Substitutions in a Nanobody Directed at the Ribosomal Protein bS20 of *Legionella pneumophila*

The target is the small ribosomal subunit protein bS20 from *Legionella pneumophila* subsp. *pneumophila*, and the binder is a nanobody; residues in both are numbered sequentially along the chains shown.

Target sequence: MANIKSAIKRARQNVKLRQHNASARSMYRTYIKNVLKAVESGDQEAARAAYTKAQPVIDKAANKGLIHKNKAARIKGRLVARLKAMAA

Starting nanobody sequence: QVQLVESGGGVVQAGGSLRLSCAASGSDFSFFLMAWYRQAPGNVRRLVAAINLRNDRTNYEDSVRGRFTISRDNAENTVSLQMNSLKPEDTAIYYCNVQYRSSGSDDFDSSWGQGTQVTVSS

Predicted starting complex, target first:
Amino acid sequence: MANIKSAIKRARQNVKLRQHNASARSMYRTYIKNVLKAVESGDQEAARAAYTKAQPVIDKAANKGLIHKNKAARIKGRLVARLKAMAA
Amino acid sequence: QVQLVESGGGVVQAGGSLRLSCAASGSDFSFFLMAWYRQAPGNVRRLVAAINLRNDRTNYEDSVRGRFTISRDNAENTVSLQMNSLKPEDTAIYYCNVQYRSSGSDDFDSSWGQGTQVTVSS
């Protein structure tokens, strides 16, 4: 009886954790996509505004361990490079 | 898969001209930004010029402004870099880069050409 109740509790906690982590990963990926969509459109002001919003979200994802700090630096570097390519 | 074909590199004397060409192809991709980068020995790869394929806006590194011109060719997803008044410091491997999205999705990526050598002798 105790083993079954503990297993159910662990299963419910695991589902909640997986859903929270999936939502957090989806959030920073959405902000990255918004930068890329603005770059695609050629709208420099929109792309800069989107990056200003994305940067703290990417940093927070790294601080939470959702992505490694080195990956976060690469993502930001690649986004900045795309902004520079579209701006004089 | 995305394919890039680069051409036009070579050896030229200082003050001379070269024209680089890059064609991007691949089914199911929408190409929106094409650029030339260059890498001199011992240095990092740096942007030279870019053109947005949606609005034809261009961007140039300061050291090439007024000497280099990036433009679209009539062929789809093909760009050229006209390099005039070449200097020895322009010697580098020149790489084409394309930014694109997979059709029907929000998957964004970029691809590099294999590079073409430009050598400017004094």

The structures and the outcomes described here are all computed, and no experiment stands behind them.

The first mutant carries p.Phe108His, in CDR3 of the nanobody, and is predicted to be deleterious. In the parent, here the starting design, Phe108 lies against target residues Leu36, Lys37 and Glu40. With His108 the model no longer places the complex with confidence. A plausible reason is that histidine is smaller and more polar than phenylalanine, and so covers Leu36 less well. The parent is unchanged.

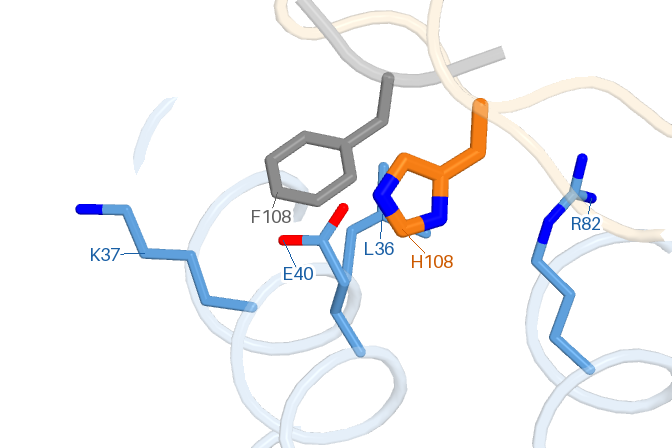
Close-up of p.Phe108His, with the old side chain in gray, the new one in orange and target residues Leu36, Lys37, Glu40 and Arg82 in blue. Here and below, any dashes link polar atoms that lie close in one sampled model; the description keeps to bonds found in a majority of the models.

The next mutant combines p.Asn52His in CDR2 with p.Arg101Gln in CDR3. Predicted binding is greatly reduced. Asn52 makes only slight contact with target residues Val39, Glu40 and Gly42, whereas Arg101 packs against Glu40 and forms a salt bridge with it. Neither new side chain has a reliable modelled position. Glutamine has no charge with which to keep the salt bridge, which may contribute, but the two swaps are not separated here. The parent stays as it was.

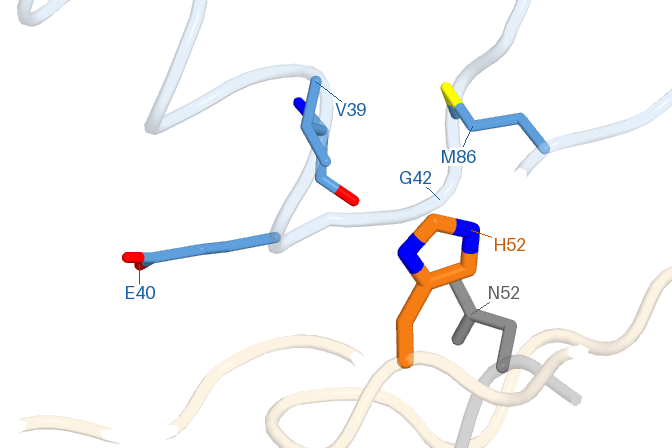
Close-up of p.Asn52His, with target residues Val39, Glu40, Gly42 and Met86.

In p.Phe32Val + p.Asp106Asn, one swap falls in CDR1 and the other in CDR3. This mutant is expected to be a much weaker binder. Phe32 of the parent packs on target residues Val39 and Glu40; Asp106 rests on Lys33 and is salt-bridged to Lys37. The mutant yields no dependable arrangement of either contact. Valine offers less surface than phenylalanine, and asparagine lacks the charge of aspartate, so either change could be responsible. The parent is retained.

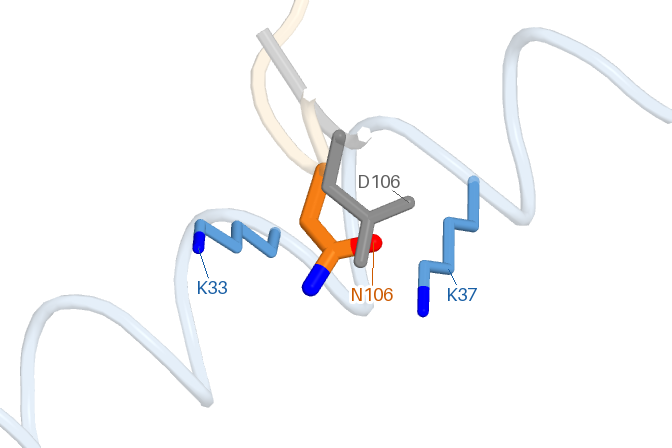
Close-up of p.Asp106Asn, laid onto the parent's pose, with target residues Lys33 and Lys37.

The single swap p.Ser30Arg, in CDR1, is predicted to diminish binding. Ser30 only grazes target residue Glu40 in the parent, and the model gives no trustworthy position for Arg30. An arginine near a glutamate might be expected to help, so the contacts do not explain the loss. The swap is not carried forward.

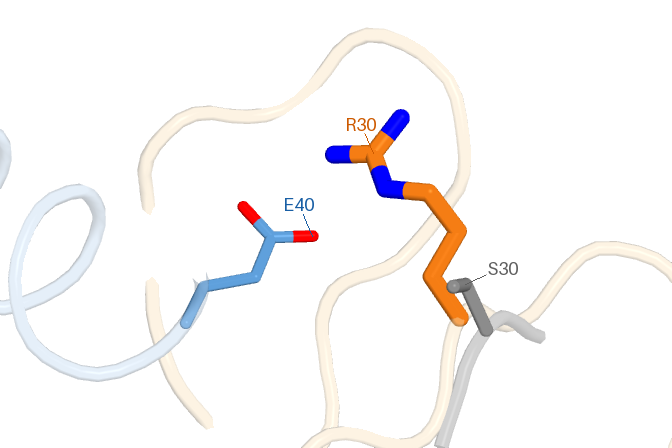
Close-up of p.Ser30Arg, laid onto the parent's pose, with target residue Glu40.

A further mutant, p.Arg101Tyr, tests CDR3 position 101 on its own, and it is predicted to be deleterious. Arg101 of the parent both packs on target residue Glu40 and pairs with its negative charge. Tyrosine can supply bulk and a hydroxyl group but no positive charge, and the predicted complex loses its definition. The likely reason is the missing charge. Arg101 remains in the parent.

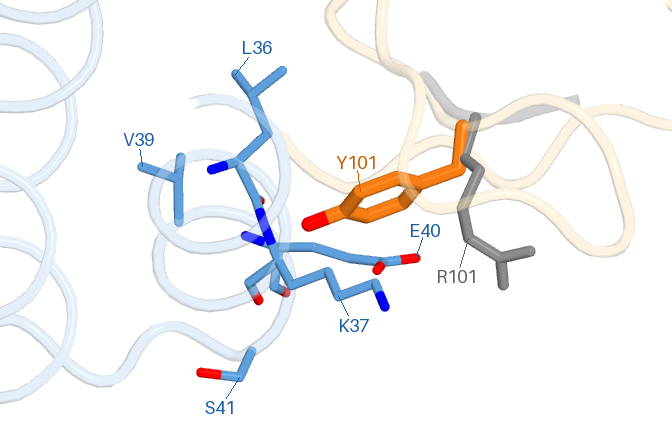
Close-up of p.Arg101Tyr, laid onto the parent's pose, with target residues Leu36, Lys37, Val39, Glu40 and Ser41.

Adding a CDR2 swap to an earlier one gives p.Ser30Arg + p.Asn59Lys, for which predicted binding is strongly reduced. The side chain of Asn59 hydrogen-bonds to the backbone of target residues Lys84, Ala85, Ala87 and Ala88, and packs on the last two. None of this can be read confidently in the mutant. The added lysine brings a positive charge close to Lys84, which may be unfavorable, although p.Ser30Arg is already predicted to be harmful alone. The parent does not change.

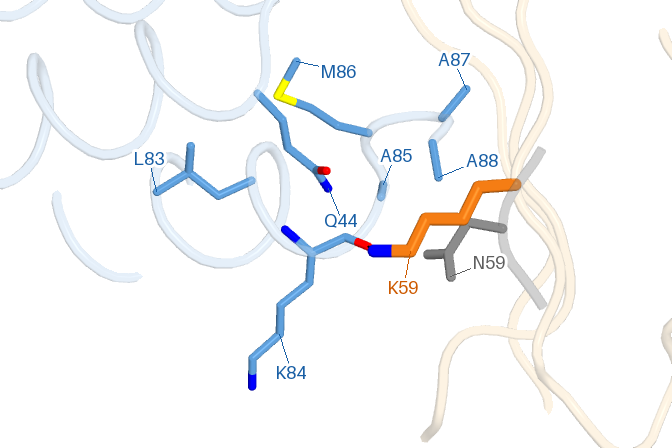
Close-up of p.Asn59Lys, with target residues Gln44, Leu83, Lys84, Ala85, Met86, Ala87 and Ala88.

Two CDR2 swaps make up p.Ala50Asp + p.Asn59Gly, a mutant predicted to be severely deleterious. Ala50 of the parent sits against target residue Ala85, and Asn59 holds the neighboring backbone through its side chain. Glycine has no side chain to make those hydrogen bonds, while aspartate puts a charge beside an alanine. Both are plausible causes, and the model, which finds no secure pose, cannot divide the loss between them. The parent is kept.

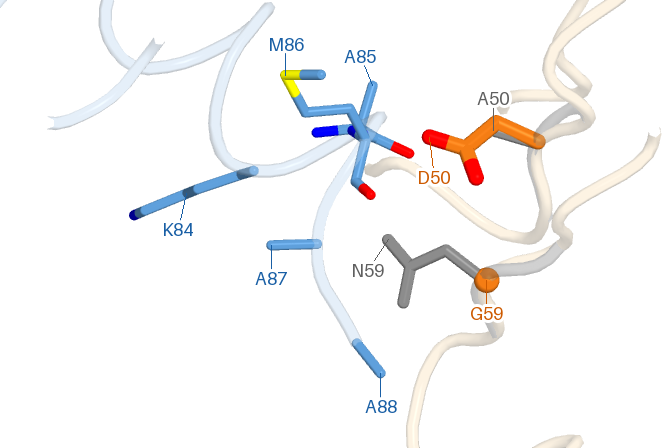
Close-up of p.Asn59Gly and p.Ala50Asp, laid onto the parent's pose, with target residues Lys84, Ala85, Met86, Ala87 and Ala88.

With p.Leu33Phe in CDR1 and p.Arg101Ser in CDR3, the mutant is expected to be a weaker binder than the parent. Leu33 has a light contact with target residue Ala85, and Arg101 makes the salt bridge to Glu40. Serine is short and uncharged, so losing that pairing is a reasonable explanation; the effect of the larger Phe33 remains unknown. No firm position is predicted for either residue, and the parent stands.

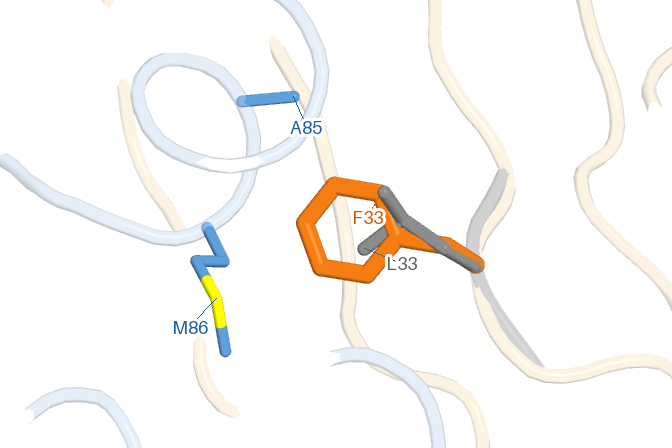
Close-up of p.Leu33Phe, laid onto the parent's pose, with target residues Ala85 and Met86.

In CDR2, p.Arg54His is predicted to be beneficial. Arg54 packs on target residue Glu40 and forms a salt bridge with it; His54 still packs there, but the salt bridge is no longer seen. Losing a charge pair would not by itself suggest a gain, so the listed contacts leave the improvement unexplained. This mutant becomes the parent, and His54 is carried forward.

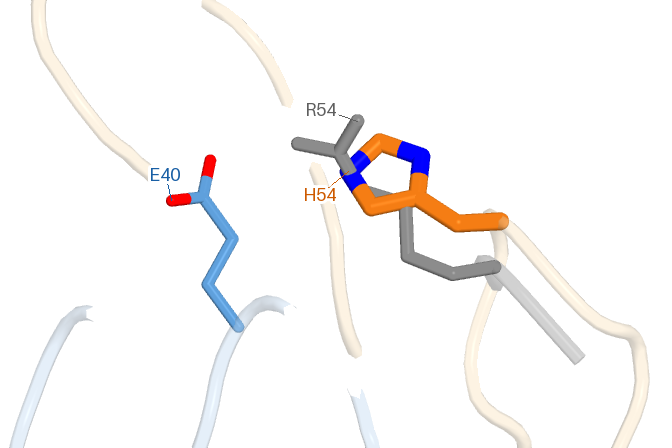
Close-up of p.Arg54His, with target residue Glu40.

The swap p.Phe32Ile returns to CDR1, now in the parent with His54, and predicted binding is greatly reduced. Phe32 packs on target residues Val39 and Glu40, but Ile32 has no well-defined place in the model. Isoleucine is hydrophobic too, which suggests that greasiness alone is not enough and that the broad aromatic ring matters. The parent keeps Phe32.

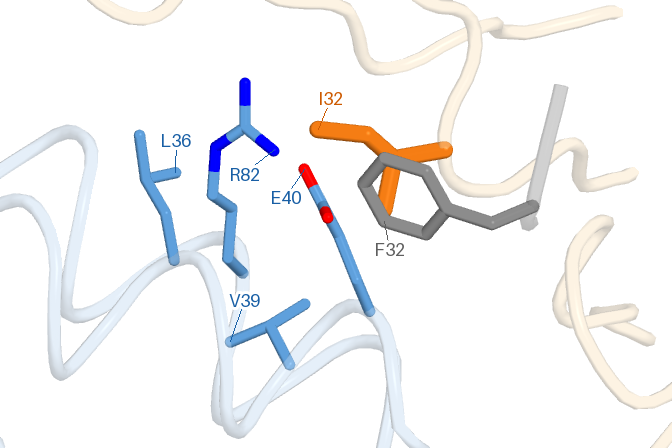
Close-up of p.Phe32Ile, with target residues Leu36, Val39, Glu40 and Arg82.

For p.Thr58Asp + p.Ser110Asn, in CDR2 and CDR3, predicted binding is essentially unchanged. Residue 58 touches target residue Ala88 only lightly before and after the swap, and residue 110 does the same with Arg82. Such marginal contacts may simply leave little to gain or lose. Neither swap is carried forward.

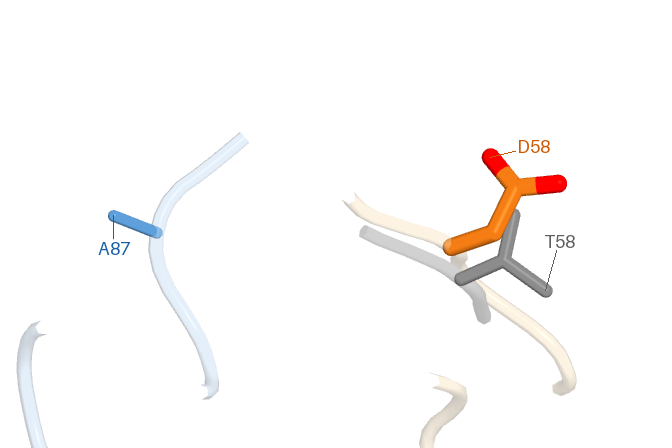
Close-up of p.Thr58Asp, with target residue Ala87.

The mutant p.Arg57Gln + p.Asp109Trp, again spanning CDR2 and CDR3, is predicted to be strongly deleterious. In the parent, Arg57 has minor contact with target residues Gly42 and Ala88, and Asp109 with Arg82. These contacts are too small to account for so large a loss. Tryptophan replaces a small acidic residue near a basic one, which could be disruptive, but the swaps were not modelled apart. The parent is unaltered.

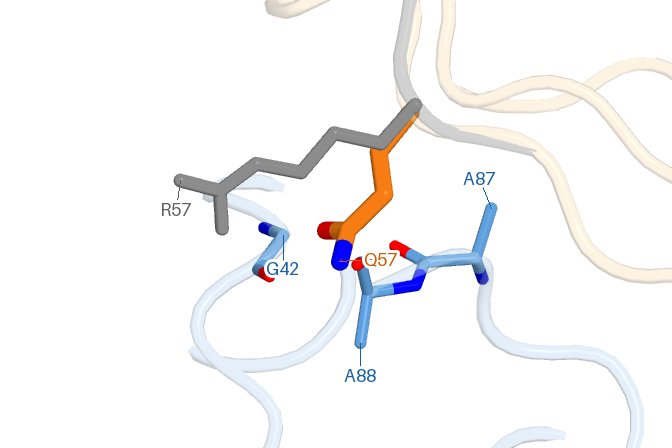
Close-up of p.Arg57Gln, laid onto the parent's pose, with target residues Gly42, Ala87 and Ala88.

Both swaps in p.Asn55His + p.Asn59Trp lie in CDR2, and together they are predicted to diminish binding. Asn55 lightly touches target residues Ser41 and Gly42. Asn59, in this parent, hydrogen-bonds to the backbone of Lys84 and packs on Ala87. Tryptophan is far bulkier than asparagine and may not fit the same space, though His55 could also contribute. The model is unsure of both, and the parent remains in place.

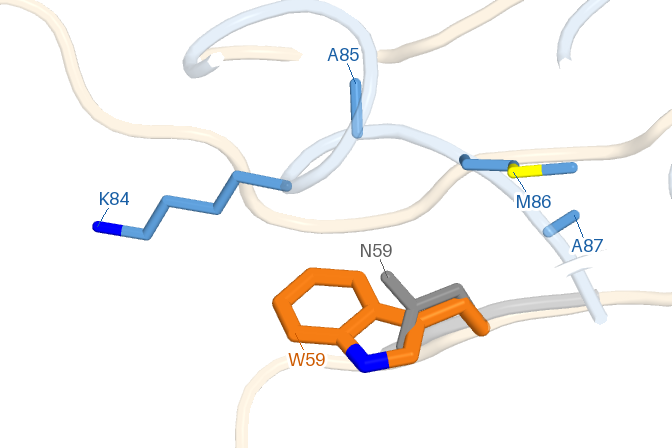
Close-up of p.Asn59Trp, laid onto the parent's pose, with target residues Lys84, Ala85, Met86 and Ala87.

With p.Ser103Arg + p.Phe108Tyr, both in CDR3, the mutant is expected to be a stronger binder. Residue 103 has no steady contact with the target in either form. Tyr108 keeps the packing of Phe108 on target residues Leu36, Lys37 and Glu40 and adds a hydrogen bond to Glu40. An aromatic ring with a polar hydroxyl suits this mixed surface, a likely but not isolated source of the gain. Both swaps enter the new parent.

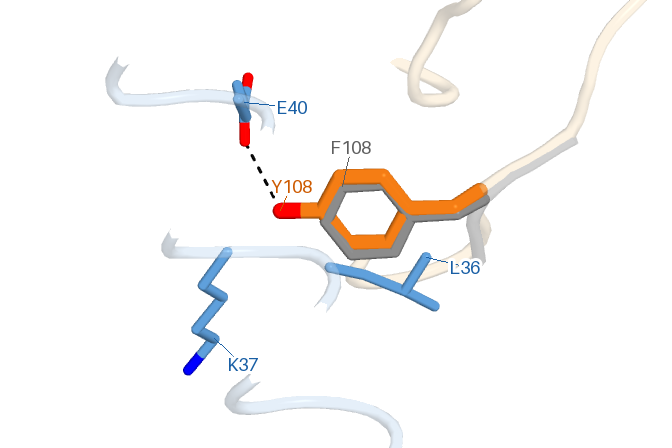
Close-up of p.Phe108Tyr, with target residues Leu36, Lys37 and Glu40.

Position 108 changes once more in p.Tyr108His, which is predicted to be deleterious. His108 retains the hydrogen bond to target residue Glu40 and the packing on Leu36, but the packing on Lys37 and Glu40 is lost. The smaller ring probably covers too little of the surface, and the hydrogen bond does not make up for it. Tyr108 stays in the parent.

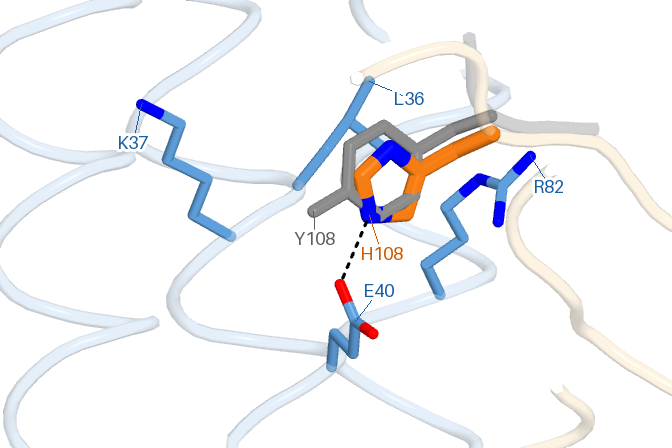
Close-up of p.Tyr108His, with target residues Leu36, Lys37, Glu40 and Arg82.

The mutant p.Asn52Gln + p.Asp106Asn, in CDR2 and CDR3, is predicted to boost binding. Asn52 makes only faint contact with target residues Val39, Glu40 and Gly42, whereas the side chain of Gln52 hydrogen-bonds to the backbone of Met86. Asn106 still packs on Lys33 but gives up the salt bridges of Asp106 to Lys33 and Lys37, while Tyr108 now packs on Lys33 as well. The longer reach of glutamine may outweigh the lost charge pairing, though the pair is not separated. Both swaps are carried forward.

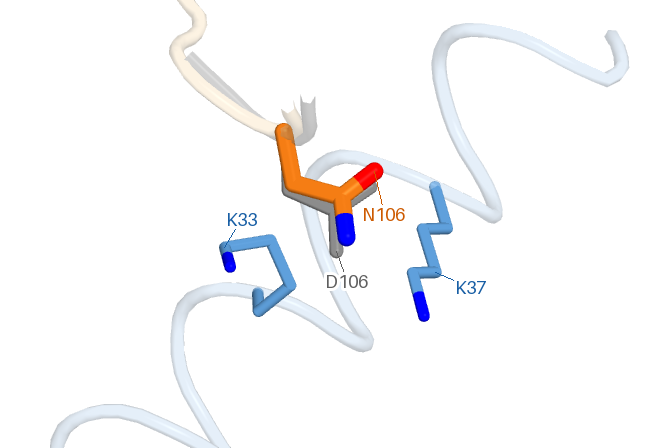
Close-up of p.Asp106Asn, with target residues Lys33 and Lys37.

This last mutant is the best design overall. It combines Gln52, His54, Arg103, Asn106 and Tyr108, and is predicted to bind far better than the starting nanobody, with moderate confidence in its modelled interface.

Final nanobody sequence: QVQLVESGGGVVQAGGSLRLSCAASGSDFSFFLMAWYRQAPGNVRRLVAAIQLHNDRTNYEDSVRGRFTISRDNAENTVSLQMNSLKPEDTAIYYCNVQYRSRGSNDYDSSWGQGTQVTVSS

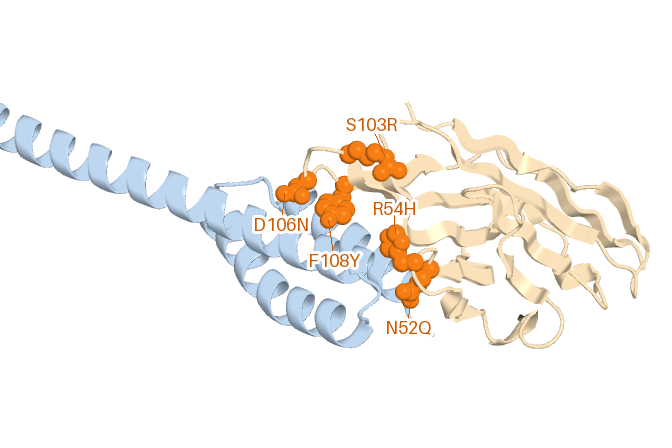
The whole final complex, with the target in pale blue, the binder in pale orange and the side chains that differ from the start as orange spheres.

The predictions favor a binder that covers two neighboring parts of bS20: the helical face from Lys33 to Glu40, and the C-terminal stretch from Lys84 to Ala88. On the first, position 32 calls for phenylalanine, since isoleucine fails alone and valine fails in a pair. Position 108 favors a full-sized aromatic ring, with tyrosine the best supported choice and histidine poor in both parents tested. Position 101 calls for arginine to pair with Glu40; tyrosine fails alone, and glutamine and serine fail in combinations. Position 54 tolerates the loss of a similar salt bridge, so not every charge pair is equally valuable.

On the C-terminal stretch, Asn59 appears to need a modest polar side chain that reaches the target backbone. Lysine, glycine and tryptophan are all unfavorable there, but always alongside another swap. Gln52 offers a further backbone hydrogen bond, and small or hydrophobic residues at positions 50 and 33 sit suitably against Ala85. At position 106, asparagine is acceptable beside Gln52 and Tyr108, although its own effect is unresolved. The predictions advise against arginine at position 30, and against trading broad aromatic contact for a single hydrogen bond.